# Mutational analysis of a nanobody designed against an MSS4-like protein

The target is the guanine nucleotide exchange factor MSS4-like protein of Sarcoptes scabiei.

Target sequence: MAEPEEICEDPPLKFEVNDAGKNAINVYCKIPGCKSLVFLADCALLEQYERVLPIDKTETLVKRFWRIDNMYQFENVSFTQEADTKDGKIKYLACCDCEYGPIGFQDLDTKICYVACDRVCYADCSSR

Starting nanobody, numbered sequentially along the chain: EVQLVESGGGLVQAGGSLRLSCVASGISIENGVLAWYRQPPGNERDWVATIILEKTLYADSVKGRFTVSRDNAKNTLYLQMNSLEPEDTATYYCWDLNNRIWGQGTLVTVSS

Backbone model:
């Protein structure tokens, strides 16, 4: 079976899940030079989950998320004010240190947090 | 179409200064995440500096010597480089995180 392949886009977004279906390595902020730790290895389940995020004032469909059931598992995340969306009330997530966001959202009915797999980093994103 | 165009490179003696410009079109830099990278001859591309909102981040090798800034009215990112050293010789690139776009690069050569 093919391993996840290095993407021509820079930097490559490679991630792996461990035997429990959770992130195999630490997850960091995507901003070059920030180095903020979002959550440690073995914290979040990989889910296929379609949600539109307001990225750069454009509605963007995101299809893969890290699911975190307990917000206290985050190392460095901030929560925005409530937003009312077609899929329910949420708070958006951002990097606590550099304020880059949205990187995900919290569903206010379930309190489950979802971090977009493509808006975080699995290695030093300063390398390009 | 989004485009980044660098300028301001050239030949300078060690200890000198240069200011690089990166003019953006097709996007506004005001809310963007922009970075400077450099590629020394025969080497990999290294991160230099990042600007996001009002925050700036620098590689250890350039802290105190380089300053990144932006002029929203001109839609231009700047890199002010002071106290240049021969090790700063490289092609300097502007990078936009959101669109994943590189500029074409501008060559800086620092002579001894």

Nothing here rests on measurement: every structure and outcome is a computed prediction.

## CDR2 and CDR3 against the target loops

The first candidate combines T56K in CDR2 with L97F in CDR3 and ranks far lower than the starting design, which remains the incumbent, the best design so far. Binder T56 has no stable contact with the target, whereas L97 rests against target K30. With a new positive charge at one site and an aromatic ring at the other, the nanobody cannot be placed reliably, and the effects of the two mutations cannot be separated.

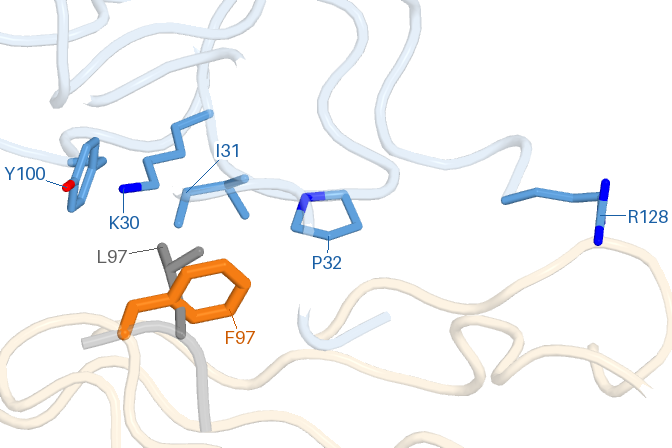
Binder mutation L97F, with the old side chain in gray, the new one in orange, and target K30, I31, P32, Y100 and R128 in blue. Only one of the repeated predictions is pictured each time, with dashes for its possible hydrogen bonds; the description keeps to bonds found in a majority of the models.

Two CDR2 mutations, T50P and K55S, are together predicted to be strongly deleterious. In the incumbent, T50 hydrogen-bonds to the backbone of target P32, while K55 bonds to the backbone of target D97 and lies against target C98. The candidate has no dependable binding mode. Proline lacks a hydroxyl and can distort a strand, and serine lacks the reach of lysine, so either could be responsible.

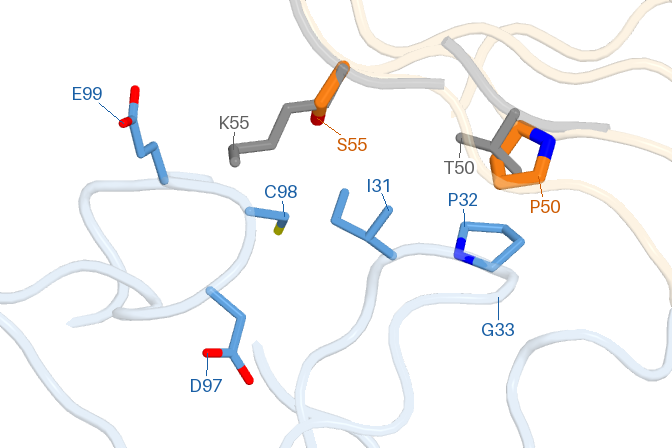
K55S and T50P laid onto the incumbent's pose, with target I31, P32, G33, D97, C98 and E99.

With L97Y and N98H in CDR3, the nanobody scores far below the incumbent. These mutations replace the leucine that meets target K30 and an asparagine that only grazes target D56. Adjacent polar rings may be hard to accommodate, but the modelled complex is too uncertain to show what either does.

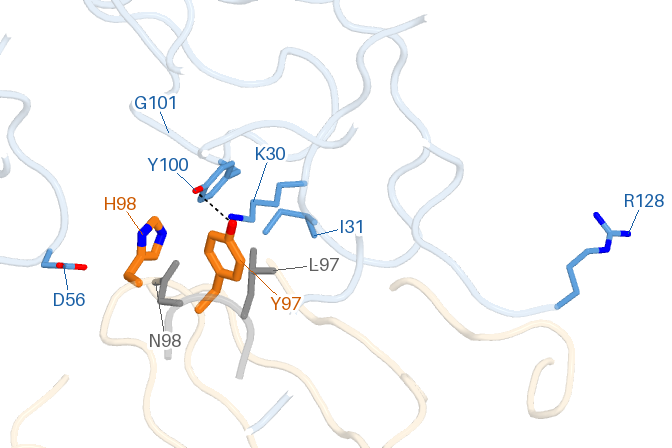
L97Y and N98H with target K30, I31, D56, Y100, G101 and R128.

Pairing L57N in CDR2 with L97F gives a much poorer predicted binder. Binder L57 ordinarily covers target G33 and C34, further along the loop that binder L97 touches at K30. No convincing arrangement emerges for the candidate. Asparagine may be too polar to replace leucine against glycine and cysteine, although the accompanying mutation leaves this unproven.

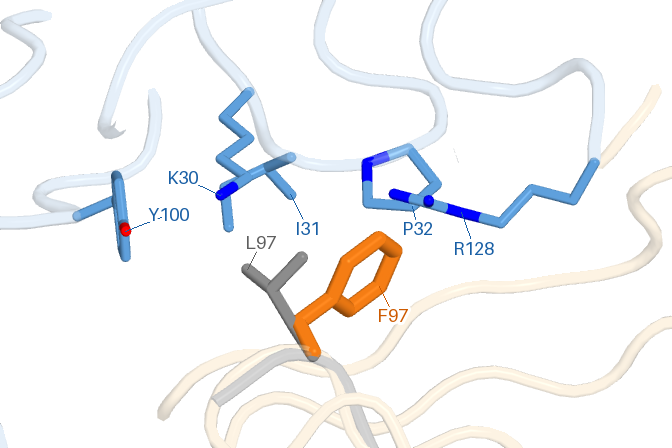
L97F superimposed on the incumbent's pose, beside target K30, I31, P32, Y100 and R128.

The next candidate joins L57N to N98Y and also ranks far lower. Its placement is unresolved, so the fate of the packing on target G33 and C34, and of the faint contact with target D56, is unknown. The recurrence of L57N suggests that the leucine matters, without isolating its contribution.

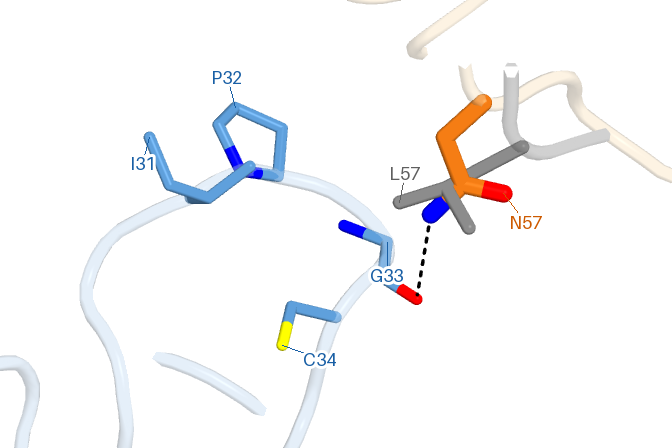
L57N beside target I31, P32, G33 and C34.

W95Y, a single mutation in CDR3, is predicted to be deleterious. The tryptophan lies against target R128, whereas the tyrosine finds no lasting partner. Binder framework residue Y37 also loses its hydrogen bond to the backbone of target C125 and its packing on target S126 and R128. The broad indole ring plausibly supports this patch in a way that the smaller phenol cannot.

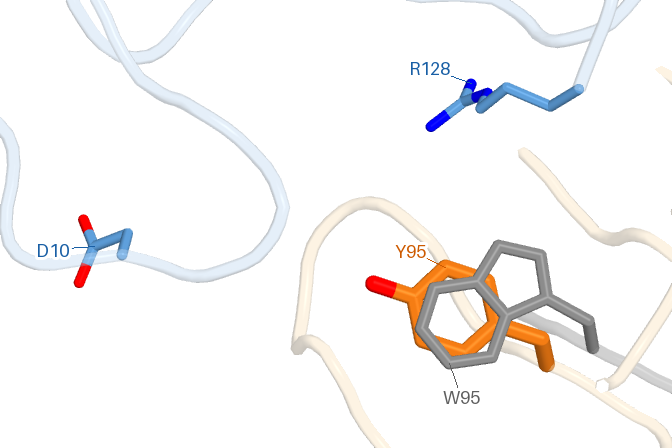
W95Y with target D10 and R128.

## CDR1 and the rim of the interface

A candidate carrying V33I in CDR1 and L53N in CDR2 scores above the starting design. Binder V33 contacts target I31, and the longer isoleucine reaches target Y100 as well. Binder L53 has no persistent contact, while N53 brushes target C98 and E99. Better hydrophobic filling or a more polar rim could explain the gain, which comes even though binder Y37 stops packing on target S126 and binder W95 on target R128. Both mutations pass into the new incumbent.

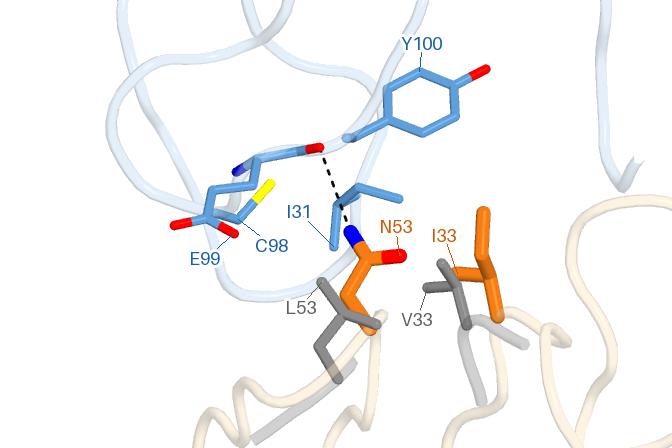
V33I and L53N with target I31, C98, E99 and Y100.

Adding E30D in CDR1 and L97R in CDR3 yields a far poorer predicted binder. Binder E30 does not engage the target consistently, but L97 sits against target K30, where an arginine would bring two positive charges together. Repulsion is a reasonable inference, though there is no trustworthy model of the complex to confirm it.

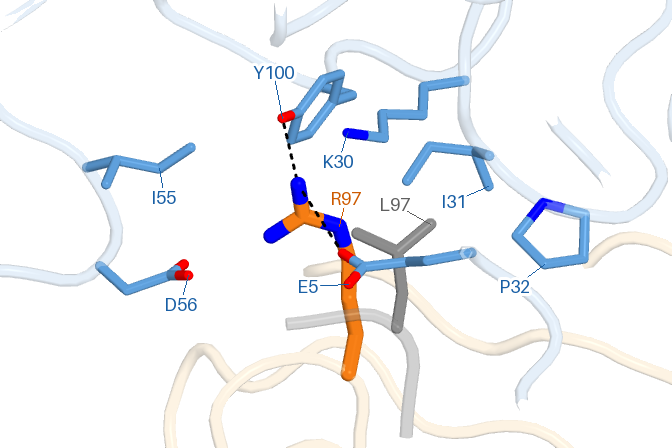
L97R among target residues including K30, I31, P32, D56 and Y100.

When L97R is instead paired with G32S in CDR1, the candidate again scores far below the incumbent. Binder G32 has no regular target contact, and the mutated nanobody finds no well-defined position. The shared arginine beside target K30 is the simplest explanation, although replacing a glycine could also alter the shape of CDR1.

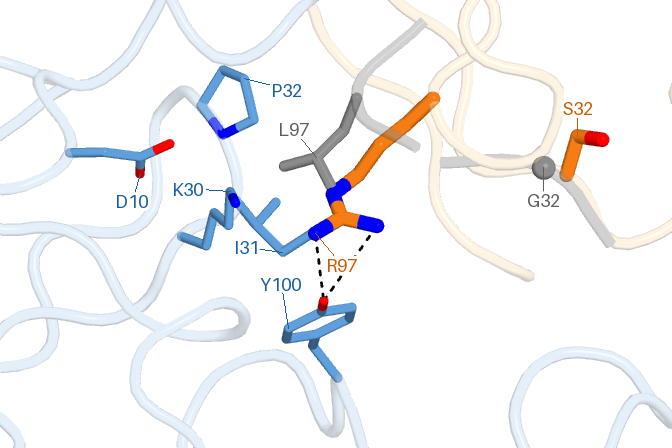
L97R and G32S with target D10, K30, I31, P32 and Y100.

The combination of N31Q in CDR1 and N53R in CDR2 is predicted to be neutral. Binder Q31 skims target D56 and K57 just as the asparagine does, and R53 gives up the light contact with target C98 and E99 without forming another. Both positions appear tolerant, as marginal contacts often are, and the incumbent is unchanged.

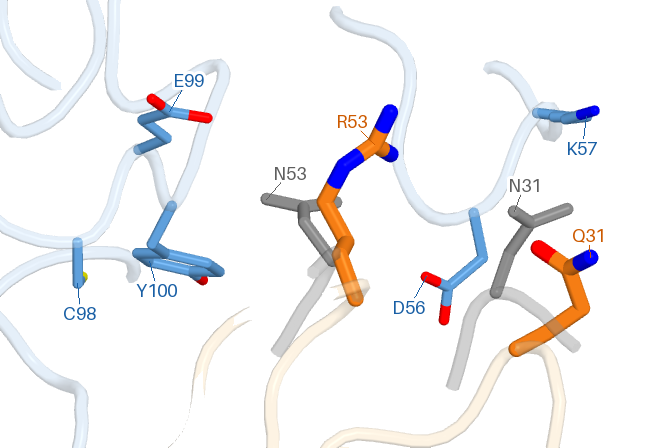
N53R and N31Q with target D56, K57, C98, E99 and Y100.

K55A in CDR2, made together with I101Q in CDR3, ranks far lower. The incumbent's K55 lies along target C98 and E99, contacts that alanine does not keep, and binder framework residue W47 also parts from target S126. Neither isoleucine nor glutamine at binder position 101 holds a target contact. Losing a long, positive side chain beside an acidic loop is the more visible explanation, but an indirect effect of I101Q remains possible.

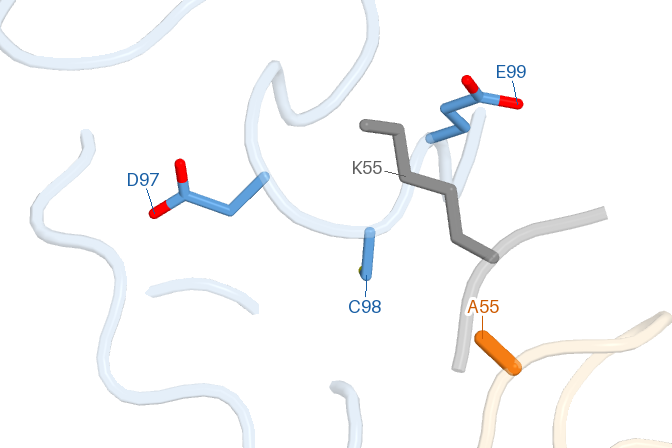
K55A beside target D97, C98 and E99.

Combining N53R with the CDR3 mutation R100N produces a better predicted binder. Where binder N53 lightly touches target C98 and E99, R53 now hydrogen-bonds to the E99 backbone. Binder R100 leans on target E9, and N100 lets go of it. Elsewhere, binder Y37 gains hydrogen bonds to target R128 and the S126 backbone, binder W95 returns to R128, and binder K55 leaves target E99.

Since N53R brings no gain alongside N31Q, R100N may be the more useful mutation, perhaps because it removes a positive charge that lies near target K30 in the starting design. It is not tested alone, however, and both mutations are carried forward.

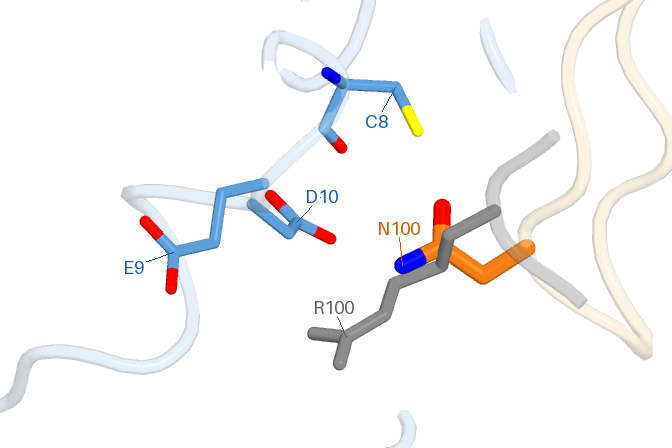
R100N with target C8, E9 and D10.

## The surface around target I31, P32 and Y100

Introducing T50H and K55W into CDR2 is predicted to be severely deleterious. The original side chains hydrogen-bond to the backbones of target P32 and D97, respectively, and the lysine also contacts target C98. Bulky, rigid rings are unlikely to reproduce that geometry, but the candidate's orientation is too uncertain to say which is the greater obstacle.

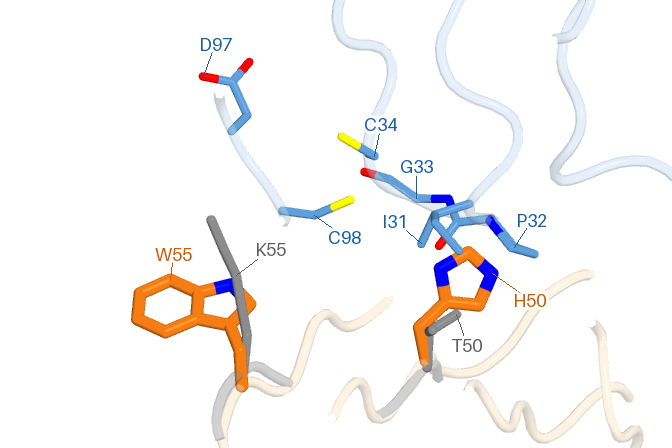
K55W and T50H laid onto the incumbent's pose, with target I31, P32, G33, C34, D97 and C98.

Another CDR2 pair, T50Q and I52F, scores far below the incumbent. Binder I52 nestles against target I31, C98 and Y100, near the bond from binder T50 to target P32. Both replacements are larger, and no credible complex is obtained. Crowding of a closely fitted surface is a plausible cause, at either position or both.

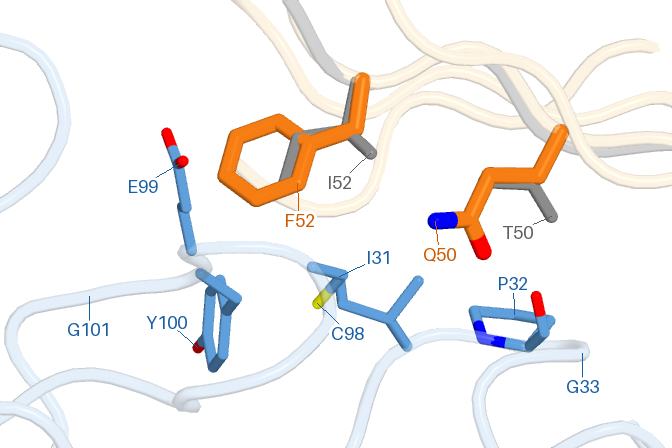
I52F and T50Q superimposed on the incumbent's pose, with target residues including I31, P32, C98 and Y100.

L97F on its own ranks higher and becomes part of the incumbent. In this background, binder L97 makes only glancing contact with target K30, I31, P32 and Y100, whereas phenylalanine packs against all of them. Binder R53 also forms a salt bridge with target E99, while binder Y37 loses its hydrogen bond to target R128.

The uncharged ring appears to fill a largely nonpolar space that leucine leaves open. The earlier candidates containing L97F may therefore suffer from their partner mutations, T56K and L57N, or from the different background. A mutation cannot be dismissed solely because it occurs in a low-ranking pair.

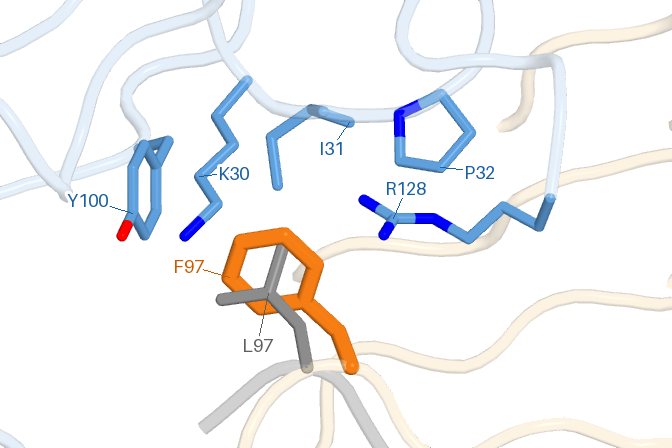
L97F with target K30, I31, P32, Y100 and R128.

## CDR1 and the CDR2 face

A candidate with S28T in CDR1 and R53N in CDR2 ranks about level with the incumbent and is not retained. Binder position 28 has no steady partner as either serine or threonine. N53 trades the salt bridge with target E99 for a slight touch on C98 and E99, while binder K55 gains packing on target D97. The salt bridge may contribute little, or the new packing may offset its loss.

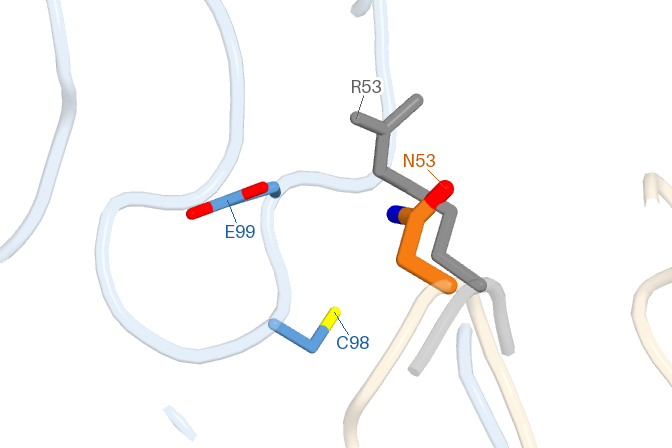
R53N beside target C98 and E99.

Made alone, R53N is likewise predicted to be neutral. Here a hydrogen bond to the backbone of target C98 replaces the salt bridge with E99, and binder K55 again settles against target D97. The incumbent keeps R53, but this isolated comparison indicates that its charge is dispensable.

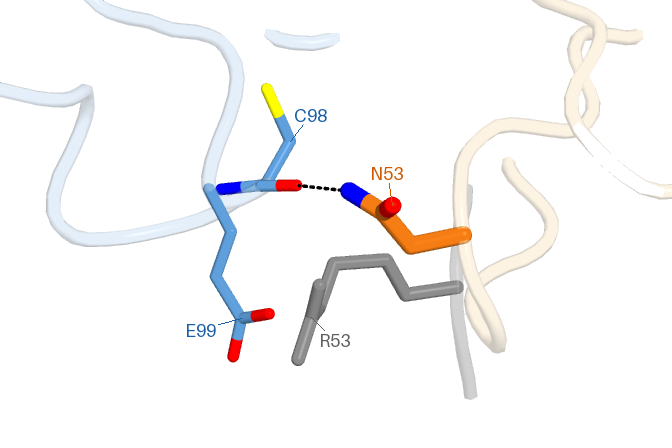
The single mutation R53N, with target C98 and E99.

E30D by itself scores about the same as the incumbent and is not adopted. Neither acidic side chain at this CDR1 position maintains contact with the target. Although the background differs, this result strengthens the inference that L97R causes the large drop when the two are paired.

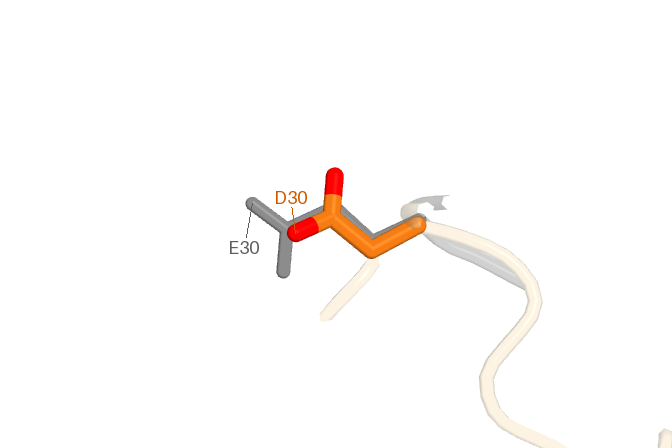
E30D, with no target residue near enough to be drawn.

The CDR2 mutation T50L gives a poorer predicted binder, so threonine stays. Leucine packs against target I31 and P32 but cannot make the threonine's hydrogen bond to the P32 backbone, and binder L57 loses contact with target G33. Added nonpolar contact apparently does not replace a small, well-placed hydroxyl, a reading that also fits the candidates with proline, histidine or glutamine here.

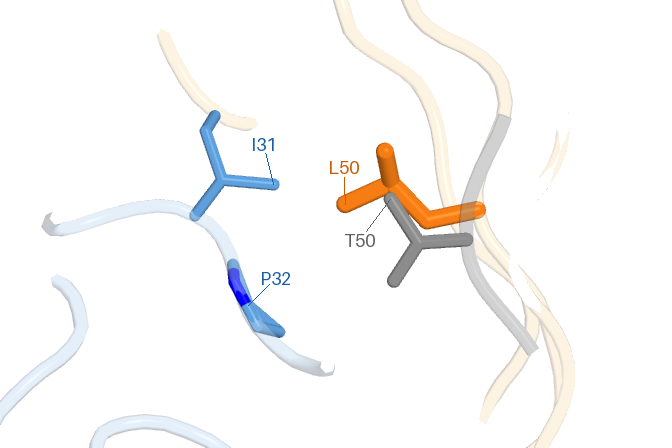
T50L beside target I31 and P32.

## The interface as a whole

The best design overall differs from the start by V33I, L53R, L97F and R100N. It ranks far higher than the starting nanobody, and its interface is predicted with moderate confidence.

Final sequence: EVQLVESGGGLVQAGGSLRLSCVASGISIENGILAWYRQPPGNERDWVATIIREKTLYADSVKGRFTVSRDNAKNTLYLQMNSLEPEDTATYYCWDFNNNIWGQGTLVTVSS

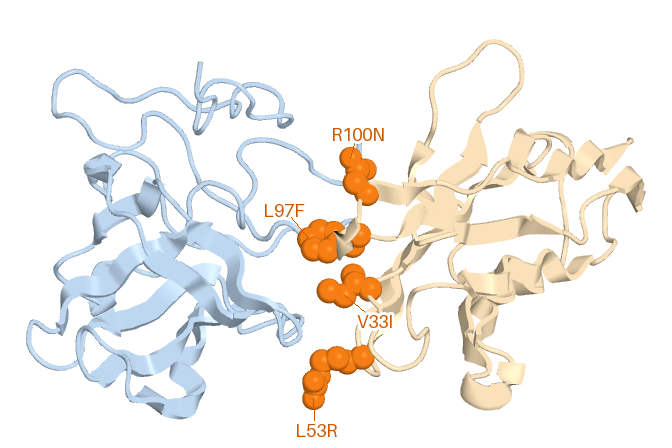
The whole final complex, with the target in pale blue, the binder in pale orange and the side chains that differ from the start as orange spheres.

The predictions favor a binder that presents a fitted hydrophobic surface to the target loop from K30 to C34 and to nearby target Y100. Binder I33, I52 and F97 converge on target I31 and Y100, while binder W47 and L57 cover the stretch from target P32 to C34. Of these, phenylalanine at position 97 has the most direct support. Beside this surface, the aromatic binder residues Y37, W95 and W102 meet target R128, with tryptophan preferred over tyrosine at position 95.

Among polar contacts, the predictions favor threonine at binder position 50, bonded to the backbone of target P32. On the evidence of paired mutations, they also favor a long lysine at position 55, lying along target D97 to E99. Binder N98 adds a hydrogen bond to target D56 in the final model. Binder position 53 accepts arginine or asparagine, conservative changes at 28, 30 and 31 appear tolerated, and an uncharged residue may be preferable at 100.

The changes to avoid most clearly are leucine at binder position 50 and tyrosine at 95, each of which lowers the ranking on its own. Other replacements of T50, arginine at 97, a larger residue at 52, a polar one at 57, and short or bulky substitutes for K55 also appear unfavorable, although each is seen only in combination with another mutation.